# Shaping a minibinder for a DUF4915 domain-containing protein

The target is a DUF4915 domain-containing protein: MTRLPKTLDVAAFLARPLDPLVFYDILPSDGWSVRGLPEKPVIGDLVDRLLAATVDTVAEGDLDLIRAALLGGGADQERDERLTALADHASRLYSRLLEGGKSRRPLRMKLQQLNFFLRDWLDRDVDVVRDVQGETLLGAPAPWDWLDLEGGGRLLLISGPDNVRWHWQGKSGGQSCGYPSQLDLIAPGRISIGSIFSNGADVFDNGTIDHVEHHRPIVLMFSMAAELWAVDYDGHVFPIGDHAAGVKLPIRQVDRARRIGDRLYLSDWTAPGVIVVVELGSLACRVQALPGILLLNDICEGAKGFYAVCKQQGNVFAFDHAFMPRGERLGFGRGKGRLFDPLTVRCSGDQLQVLNWITGSLILLKAF

The starting minibinder is: GIEYLLEKYYKFVVNANSGIKYDVRVYILESDELDDDIVKLVIIIESDDGVEVYEMEVDIDDAIEIVREVLDELKNQ

The predicted pose of the binder on its target:
Amino acid sequence: MTRLPKTLDVAAFLARPLDPLVFYDILPSDGWSVRGLPEKPVIGDLVDRLLAATVDTVAEGDLDLIRAALLGGGADQERDERLTALADHASRLYSRLLEGGKSRRPLRMKLQQLNFFLRDWLDRDVDVVRDVQGETLLGAPAPWDWLDLEGGGRLLLISGPDNVRWHWQGKSGGQSCGYPSQLDLIAPGRISIGSIFSNGADVFDNGTIDHVEHHRPIVLMFSMAAELWAVDYDGHVFPIGDHAAGVKLPIRQVDRARRIGDRLYLSDWTAPGVIVVVELGSLACRVQALPGILLLNDICEGAKGFYAVCKQQGNVFAFDHAFMPRGERLGFGRGKGRLFDPLTVRCSGDQLQVLNWITGSLILLKAF
Amino acid sequence: GIEYLLEKYYKFVVNANSGIKYDVRVYILESDELDDDIVKLVIIIESDDGVEVYEMEVDIDDAIEIVREVLDELKNQ
């Protein structure tokens, strides 16, 4: 690809501020772009109809009307409990519509936008928010991931030169490794340095970094039966050195893959609202719905269940171990304690650590 | 106009072999007006020499592949 066409006024594009409602209108559009209302509709009746709607009965016209009313200030005439119920219902309808193909895509998009507005409006409770070590991480361009090691070591992924940096067992180092996007523990002293942007992957092994060749990006490496295995971008799970011995998962593109306990959790940005769960050993897999999630960026596990972050919604979402929703914290926004395009979430003891991608800050809160 | 929904957003810093530093932003957008499995890919490349913007409609399966090609091409500048 030696040349790309230009079709966009760069200055106008760069001058637009990022915010929850304007962000989806970063290019000219006349779709869901209703501004102001000639009169104020009765929002209670719309809320009633939408709460009663099923995937077969939900009307695009009602979604257009409620969005217009909310943009016109109608939310302050409705109880927060009912708006919360509507946001939850919109998320469940979205999850049910994911199997509908392109004939249901306009409805899915309008449900996503409704959910996005309601969550931003409700300004869900911010229990405790701290910016801790965020400015240290911000001294490095575009942080991606980190991994704290037993004994006080750490690996850090950033953009720029020496994009893998580490301190471990009294040694420090840095090395340039393609464009890695995640770190995962393989074994004590062995760390997977995975990517969706560069072919192969790298392994940190007791202070040295070695490259693993593969014709596709390797997103995650992990140990199974005392052998090194990989998940590549195309959804193949295979032992290193014997690609033909692997399996192909029901996933088109793997943009995040985490090992948690005896399972793999894989996300595909082209299949919103679900993850693929793989049992290590058997490699049996299933598609797991994530009610309320639009587009997953990352997932981790704590004592009470799972925590997930979503690009468009800006919340930290909690689930129990059966993936039933348990609530959400923080909220979309650019302000202190808000999330804008959260990229990475980790749980360390009773602490959640969330990377707020746009601001480059690390936000810490108690696991709820 | 067309209403877009952001699917992915990425930032990179590419230090080209020539010594040029590029800041790269990538937006992958979908819309109900695009054909099934087609997305809008917008790539913004900034350096001391200025800003280049690329915009294309591509198959969803090709979007990340194109990003990889751009990053590799910039690295080899």
């Amino acid at each position: 690809m030696t040349r790309l066409p230009k079709t966009l006024d760069v200055a106008a594009f760069l001058a637009r501020p990022l915010d929850p409602l304007v962000f989806y209108d970063i290019l000219p559009s006349d779709g869901w772009s209703v501004r102001g209302l000639p009169e104020k509709p009765v929002i209670g009746d719309l809320v009633d109809r939408l709460l009663a709607a099923t995937v077969d009965t939900v009307a695009e016209g009602d979604l257009d009307l409620i969005r217009a009313a909310l943009l016109g200030g109608g939310a302050d005439q409705e109880r927060d409990e009912r708006l919360t119920a509507l946001a939850d219902h919109a998320s469940r309808l979205y999850s049910r519509l994911l199997e509908g193909g392109k004939s249901r895509r306009p409805l899915r998009m309008k449900l996503q936008q409704l959910n996005f507005f309601l969550r931003d409006w409700l300004d869900r409770d911010v229990d405790v928010v701290r910016d801790v070590q965020g400015e240290t991480l911000l001294g490095a361009p575009a942080p991606w991931d980190w991994l704290d090691l037993e004994g006080g070591g750490r690996l850090l992924l950033i953009s720029g030169p020496d994009n893998v940096r580490w301190h471990w067992q009294g040694k420090s180092g840095g090395q340039s490794c393609g464009y890695p996007s995640q770190l995962d523990l393989i074994a004590p002293g062995r760390i997977s340095i995975g990517s969706i942007f560069s072919n192969g992957a790298d392994v940190f092994d007791n202070g040295t970094i070695d490259h693993v060749e593969h014709h596709r990006p390797i997103v995650l490496m992990f140990s199974m039966a005392a052998e090194l295995w990989a998940v590549d971008y195309d959804g193949h799970v295979f032992p290193i050195g014997d690609h033909a011995a692997g399996v192909k998962l029901p996933i088109r593109q793997v943009d995040r893959a985490r090992r948690i306990g005896d399972r793999l959790y894989l996300s595909d940005w082209t299949a919103p609202g679900v993850i693929v769960v793989v049992e290590l050993g058997s490699l049996a897999c299933r598609v797991q719905a994530l009610p309320g999630i639009l587009l997953l960026n990352d997932i981790c596990e704590g004592a009470k269940g799972f925590y997930a972050v979503c690009k468009q919604q800006g919340n930290v979402f909690a689930f129990d171990h059966a993936f039933m929703p348990r609530g959400e914290r923080l909220g979309f926004g650019r302000g202190k304690g808000r999330l804008f395009d959260p990229l990475t979430v980790r749980c360390s003891g009773d602490q959640l650590q969330v990377l707020n991608w746009i601001t480059g800050s690390l936000i810490l809160l108690k696991a709820f | 106009g067309i209403e877009y929904l952001l699917e992915k957003y990425y930032k990179f810093v590419v230090n080209a072999n020539s010594g040029i530093k590029y800041d790269v932003r990538v937006y992958i957008l979908e819309s109900d007006e695009l054909d099934d499995d087609i997305v809008k890919l917008v790539i913004i490349i900034e350096s001391d020499d200025g800003v280049e913007v690329y915009e294309m409609e591509v198959d969803i399966d090709d979007a990340i592949e194109i990003v990889r090609e751009v990053l590799d091409e910039l690295k080899n500048q």

Every structure and effect on binding here is a computed prediction about the interface, not a measurement.

## 1. Tyr4→His + Tyr10→Leu

How does a candidate with Tyr4→His + Tyr10→Leu bind compared with the starting design, our first template? It is predicted to bind far more weakly, so the template stands.

Both positions lie in the binder's first strand. Tyr4 has no lasting partner, but Tyr10 rests against the target's Trp144 and Phe197. The candidate cannot be placed reliably on the target. Losing a ring from that aromatic patch is the likelier cause, though the mutations are not tested separately.

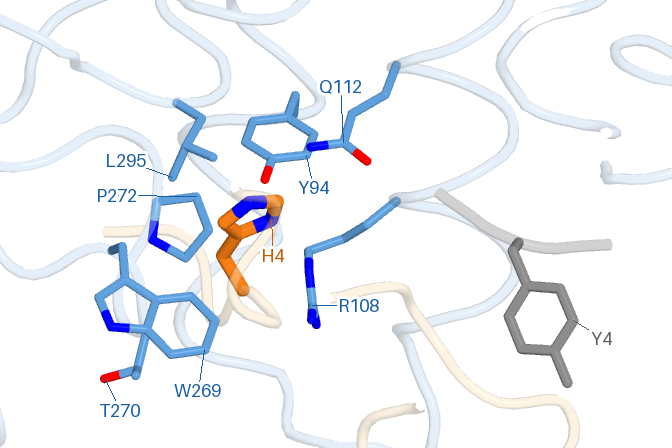
Tyr4→His laid onto the template's pose, with the old side chain gray, the new one orange, and target residues including Arg108, Gln112 and Trp269 blue. Throughout, dashed lines are the polar contacts of just the one model drawn; some don't hold up in repeat predictions, and the text doesn't count them.

## 2. Glu7→Met + Glu33→Lys

How does binding shift, if at all, with Glu7→Met + Glu33→Lys? Predicted binding hardly shifts, and neither mutation is kept.

In the first strand, Met7 lies against the target's Trp269 as glutamate did, adding contact with Leu295 and a backbone hydrogen bond to Gln312. The binder repositions, and the previously unengaged loop position 33 makes a backbone hydrogen bond to target Lys102. Extra contacts need not mean a better interface.

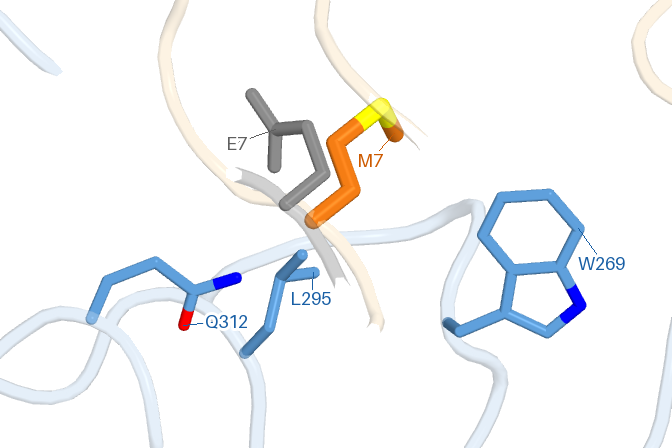
Glu7→Met beside the target's Trp269, Leu295 and Gln312.

## 3. Glu3→Arg + Asp23→Glu + Ile60→Asn

How is binding affected by Glu3→Arg + Asp23→Glu + Ile60→Asn? Positively, in the prediction, and this candidate becomes the template.

Loop position 3 goes from grazing target Met109 to sitting near the like-charged Arg67, while position 23 in the second strand stays unengaged. In the helix, Asn60 still meets the target's Trp269 and Thr270 but loses a backbone hydrogen bond to Gln253. None of this readily explains the gain. Changes elsewhere may contribute: binder Val39 reaches Trp269, and binder Lys11 trades target Trp357 for a backbone hydrogen bond to Ser159.

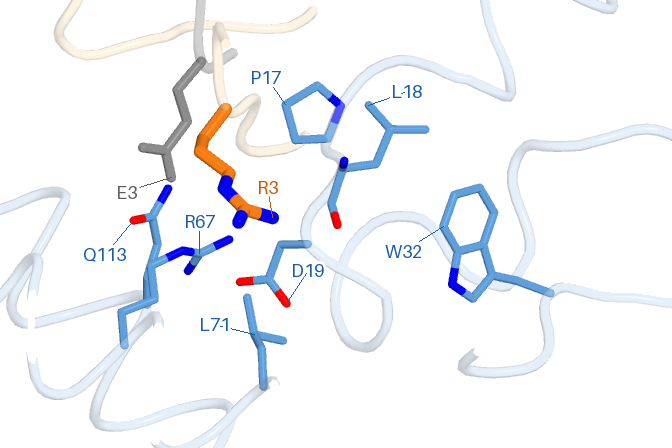
Glu3→Arg with target residues including Leu18, Trp32 and Arg67.

## 4. Lys11→Tyr + Phe12→Leu

Would a candidate with Lys11→Tyr + Phe12→Leu lose grip on the target? Yes, its predicted grip loosens greatly, and it is set aside.

In the template's first strand, Lys11 bonds to target Ser159, and Phe12 nestles among the target's Trp144, Tyr179 and Phe197. No dependable pose emerges for the candidate. Leucine may fill that aromatic site poorly, but this pair alone cannot assign the blame.

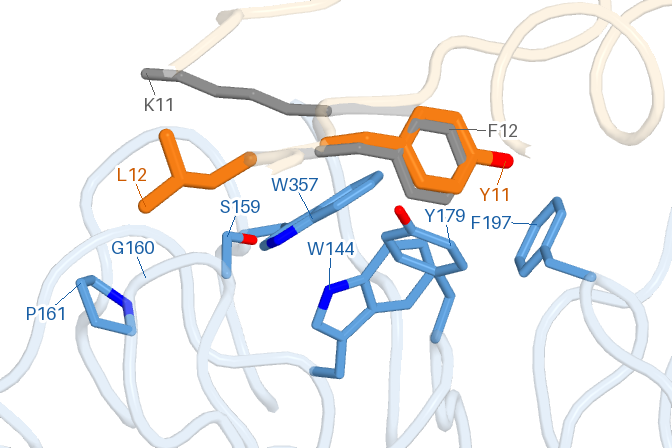
Lys11→Tyr + Phe12→Leu laid onto the template's pose, near target Trp144, Ser159, Tyr179, Phe197 and Trp357.

## 5. Tyr9→Asp + Asp61→Ile

Does Tyr9→Asp + Asp61→Ile undermine what the template already does well? No, it is predicted to build on it, and both mutations are carried forward.

First-strand position 9 gives up packing against the target's Trp357 and Ile358 for a salt bridge to Lys311, despite nearby Asp341. Helix position 61 makes the opposite trade, losing a salt bridge to target Arg252 and a hydrogen bond to Gln253 to lean against that arginine instead. Binder Leu6 also gains a backbone hydrogen bond to target Gln312. Either mutation could be responsible.

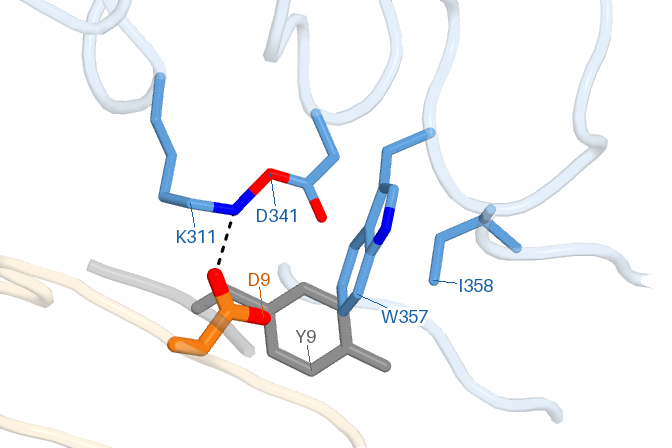
Tyr9→Asp among the target's Lys311, Asp341, Trp357 and Ile358.

## 6. Glu7→Leu + Lys40→Tyr

How does Glu7→Leu + Lys40→Tyr bind relative to the template? It is predicted to bind more tightly and takes over as the template.

Leu7 keeps the target partners that Glu7 has by now, Trp269, Leu295 and Gln312, and a nonpolar side chain plausibly suits the first two better. In the third strand, where lysine was idle, Tyr40 hydrogen-bonds to the backbone of target Lys6 and touches Leu8. Binder Ile44 and Met56 also reach target Leu14 and Met1, respectively. The credit belongs to the pair.

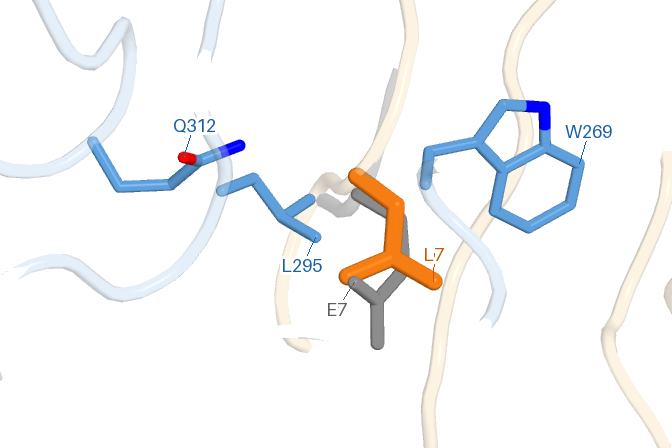
Glu7→Leu beside the target's Trp269, Leu295 and Gln312.

## 7. Ile2→Val

Does binding shift with Ile2→Val? Not appreciably, by prediction, so Ile2 stays.

Neither side chain at this loop position holds on to the target, which probably explains why the trim matters little. A new hydrogen bond between the backbones of binder Val13 and target Ser159 brings no evident benefit.

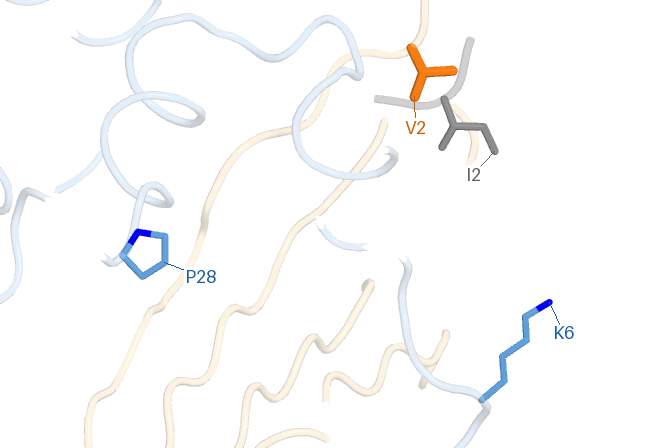
Ile2→Val with the target's Lys6 and Pro28.

## 8. Met56→Ile + Leu71→Tyr

How does Met56→Ile + Leu71→Tyr affect binding? Negatively, as modelled, and the template is unchanged.

Position 56 in the fourth strand lets go of target Met1. In the helix, Leu71 sat against target Tyr179, whereas Tyr71 only skims Cys177, Gly178 and Ser198. The binder moves, and its Tyr10, Tyr27 and Ile44 part from target Trp144, Phe13 and Leu14, respectively. The bulkier tyrosine may be displacing it, though Ile56 could contribute.

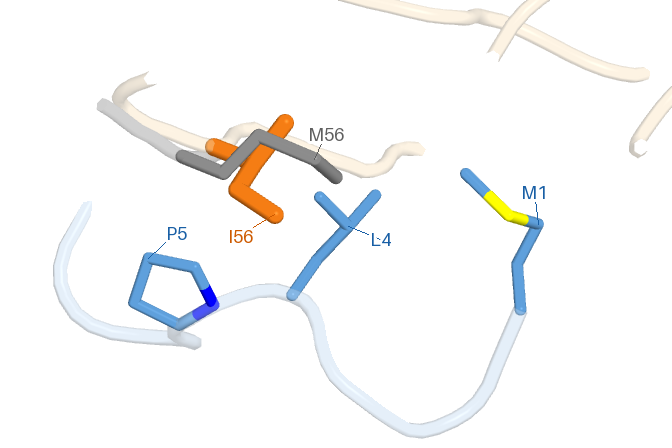
Met56→Ile near the target's Met1, Leu4 and Pro5.

## 9. Arg3→Glu + Tyr27→Ile

Would Arg3→Glu + Tyr27→Ile loosen the binder's grip? No, the computed grip stays about the same, and we keep the template.

Glu3 leaves the target's Leu27 and Arg67 and merely brushes Asp25. In the second strand, Ile27 retains target Leu18 but loses Phe13 and Phe23. Relief from charge repulsion might offset the lost packing, or both changes may matter little.

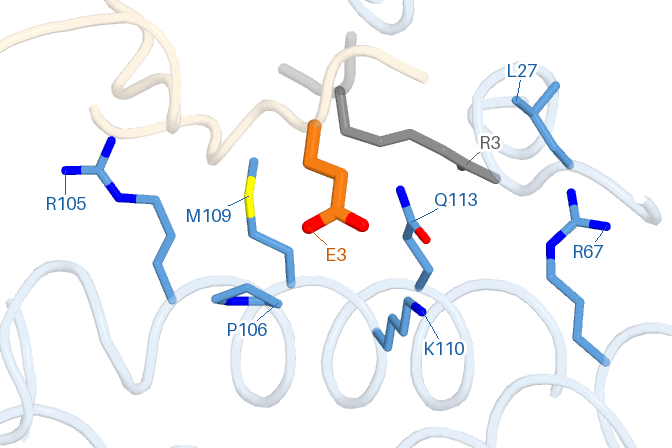
Arg3→Glu with target residues including Leu27, Arg67 and Lys110.

## 10. Tyr4→Phe + Asp32→Leu + Ala63→Thr

Does Tyr4→Phe + Asp32→Leu + Ala63→Thr undercut the template's strengths? Yes, severely in the prediction, and all three are dropped.

Without its hydroxyl, binder residue 4 leaves target Leu27 for glancing contact with Arg16 and Val22. Loop residue 32 moves from the edge of target Met109 onto Pro106, and helix residue 63 stays against Trp269. The whole binder shifts, losing its hold on target Leu14 and Met1. Threonine might crowd Trp269, or the loop might miss its negative charge near a basic target helix, but no single cause is isolated.

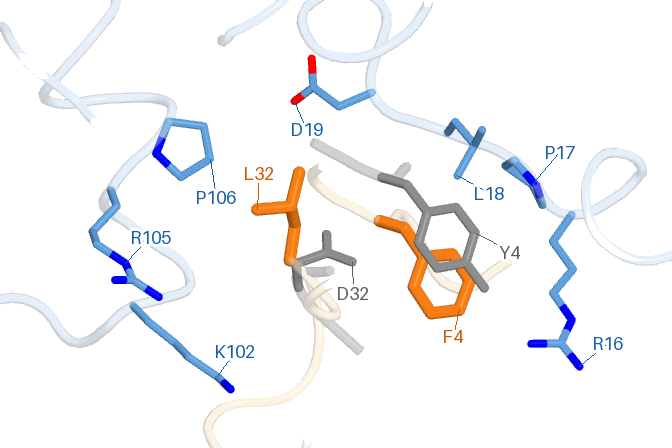
Tyr4→Phe + Asp32→Leu with target residues including Arg16, Lys102, Arg105 and Pro106.

## 11. Leu5→Ala + Glu57→Asn

How does Leu5→Ala + Glu57→Asn compare with the template? It is expected to bind about as well and is not adopted.

Shortening first-strand residue 5 exchanges packing against target Met109 for a faint touch of Val22. Fourth-strand residue 57 loses only a marginal contact with target Pro5. The binder resettles, bringing its Val13 onto target Ser159 and its Met56 onto target Leu4, which may compensate.

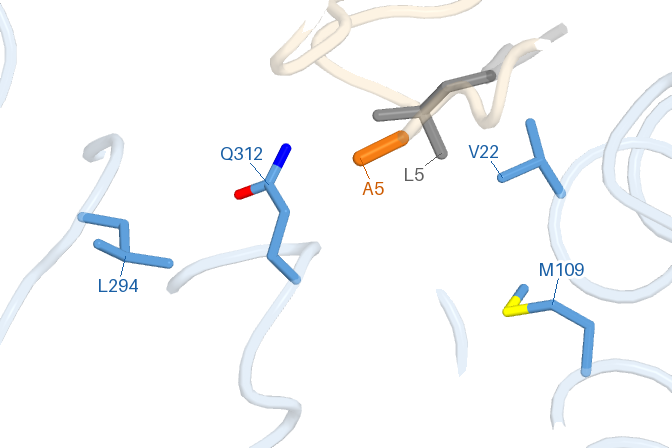
Leu5→Ala with the target's Val22, Met109, Leu294 and Gln312.

## 12. Arg3→Asp + Leu5→Tyr

Which way, if either, does Arg3→Asp + Leu5→Tyr move binding? Predicted binding stays roughly level, so the template remains.

Asp3 detaches from the target's Leu27 and Arg67, and Tyr5 lies against target Arg105 instead of Met109. Since candidates with alanine and tyrosine both match the template, binder position 5 seems tolerant of size.

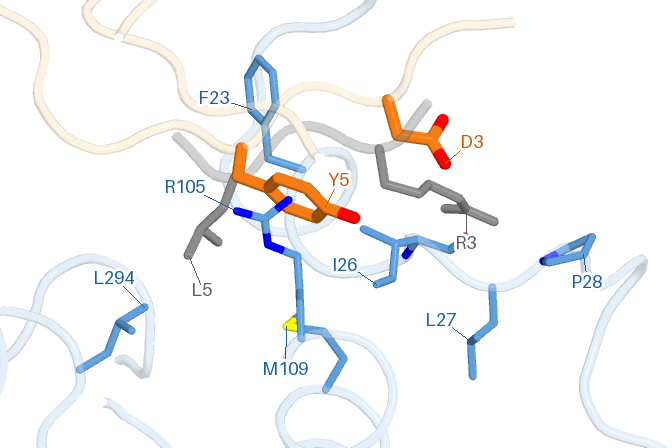
Arg3→Asp + Leu5→Tyr with target residues including Leu27, Arg105 and Met109.

## 13. Ile28→Lys

What does Ile28→Lys do to binding? The predicted effect is strongly negative, and isoleucine stays.

From the second strand, Ile28 presses against target Trp269. With lysine there, no credible pose is found. This mutation comes alone, so the loss is its own, probably because a flexible, charged side chain replaces a compact hydrophobic one against the indole ring.

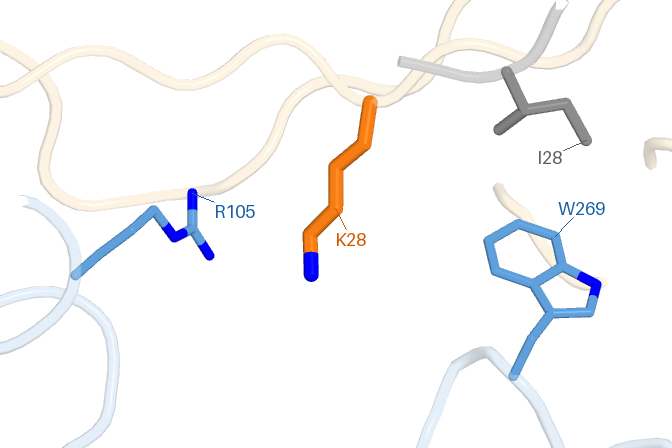
Ile28→Lys laid onto the template's pose, beside target Arg105 and Trp269.

## 14. Tyr40→Lys + Asn60→Ile

If Tyr40→Lys + Asn60→Ile were made, would it lose grip? Yes, its grip is expected to loosen, so Tyr40 and Asn60 are retained.

Both mutations restore starting residues. Lys40 abandons the target's Lys6 and Leu8. Ile60 still meets target Trp269 and Thr270 but lacks the hydrogen bond to Arg252 that Asn60 makes in this template. The result agrees with the earlier gains, without telling us which reversal costs more.

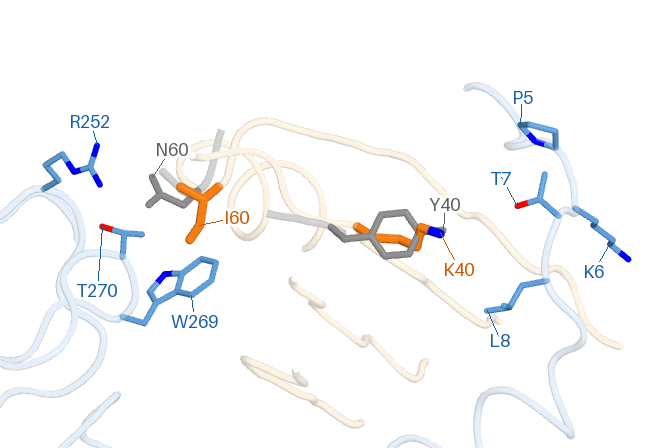
Tyr40→Lys + Asn60→Ile with target residues including Lys6, Leu8, Arg252 and Trp269.

## 15. Asp35→Asn + Glu57→Lys

Does Asp35→Asn + Glu57→Lys erode what the template achieves? No, it is predicted to keep pace, though it does not replace the template.

Loop residue 35 turns a slight contact with target Arg105 into a backbone hydrogen bond, and residue 57 drifts off target Pro5. As the pose adjusts, binder Glu55 forms a salt bridge with target Arg16, while binder Tyr27 and Ile44 lose packing. Gains and losses appear to balance.

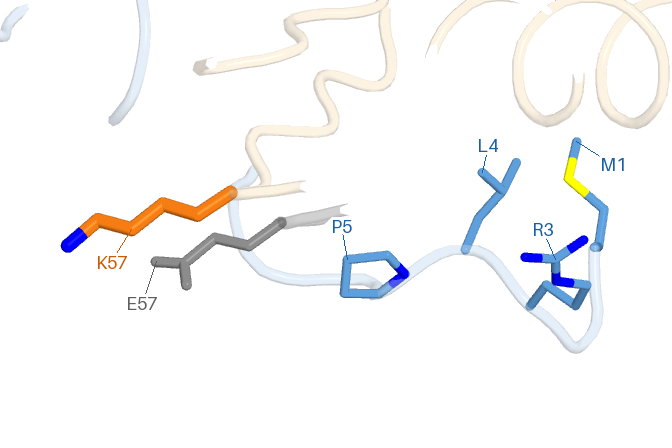
Glu57→Lys near the target's Met1, Arg3, Leu4 and Pro5.

## 16. Lys11→Tyr

How does Lys11→Tyr alone bind compared with the template? It is predicted to bind more tightly, and the mutation is kept.

In this template, Lys11 only grazes the target's Trp144 and Ser159. Tyr11 settles against Ser159 and Trp357, with a backbone hydrogen bond to the serine, so its ring seems to fit this surface better. Elsewhere, binder Glu30 gains a salt bridge to target Arg108. The result points to Phe12→Leu as the trouble in candidate 4, although the template has changed since then.

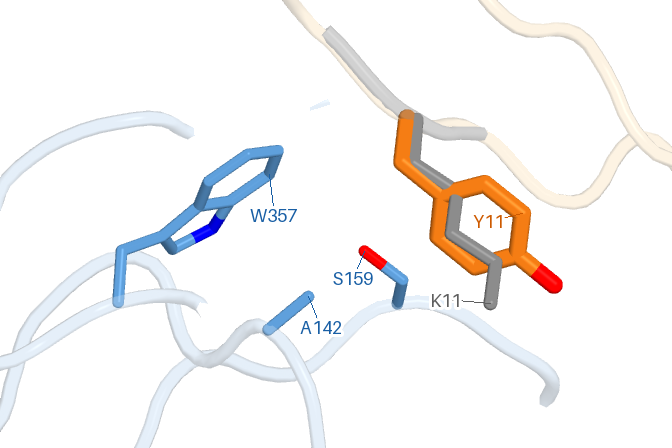
Lys11→Tyr beside the target's Ala142, Ser159 and Trp357.

## What the target asks of a binder

Candidate 16 is the best design overall, with a confidently modelled interface and far better predicted binding than the start. It carries Glu3→Arg + Glu7→Leu + Tyr9→Asp + Lys11→Tyr + Asp23→Glu + Lys40→Tyr + Ile60→Asn + Asp61→Ile.

Its sequence is: GIRYLLLKDYYFVVNANSGIKYEVRVYILESDELDDDIVYLVIIIESDDGVEVYEMEVDNIDAIEIVREVLDELKNQ

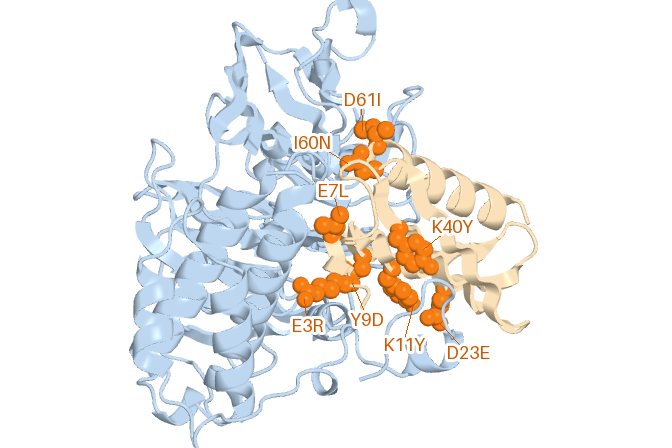
The whole final complex, with the target pale blue, the binder pale orange and the side chains that differ from the start as orange spheres.

The predictions favor aromatic side chains along the binder's first strand: Tyr10 and Phe12 against the target's Trp144 and Phe197, and Tyr11 against Ser159 and Trp357. They also favor nonpolar cover for target Trp269, supplied by binder Ile28 along with Leu7, Val39 and Ala63. The evidence is cleanest for Tyr11 and Ile28, whose positions are tested alone.

Around this core, the favored design pairs opposite charges: binder Lys8 with target Asp255, Asp9 with Lys311, and Glu30 with Arg105 and Arg108. Binder Asn60 and Ile61 meet target Arg252. Like Leu7, Asp9 and Tyr40, they are supported only in combination, and Tyr40's contacts are not evident in the final model.

Binder positions 2, 3, 5 and 57 look permissive. The predictions argue against lysine at 28 and, less directly, against leucine at 10 or 12, Met56→Ile + Leu71→Tyr, and Tyr4→Phe + Asp32→Leu + Ala63→Thr.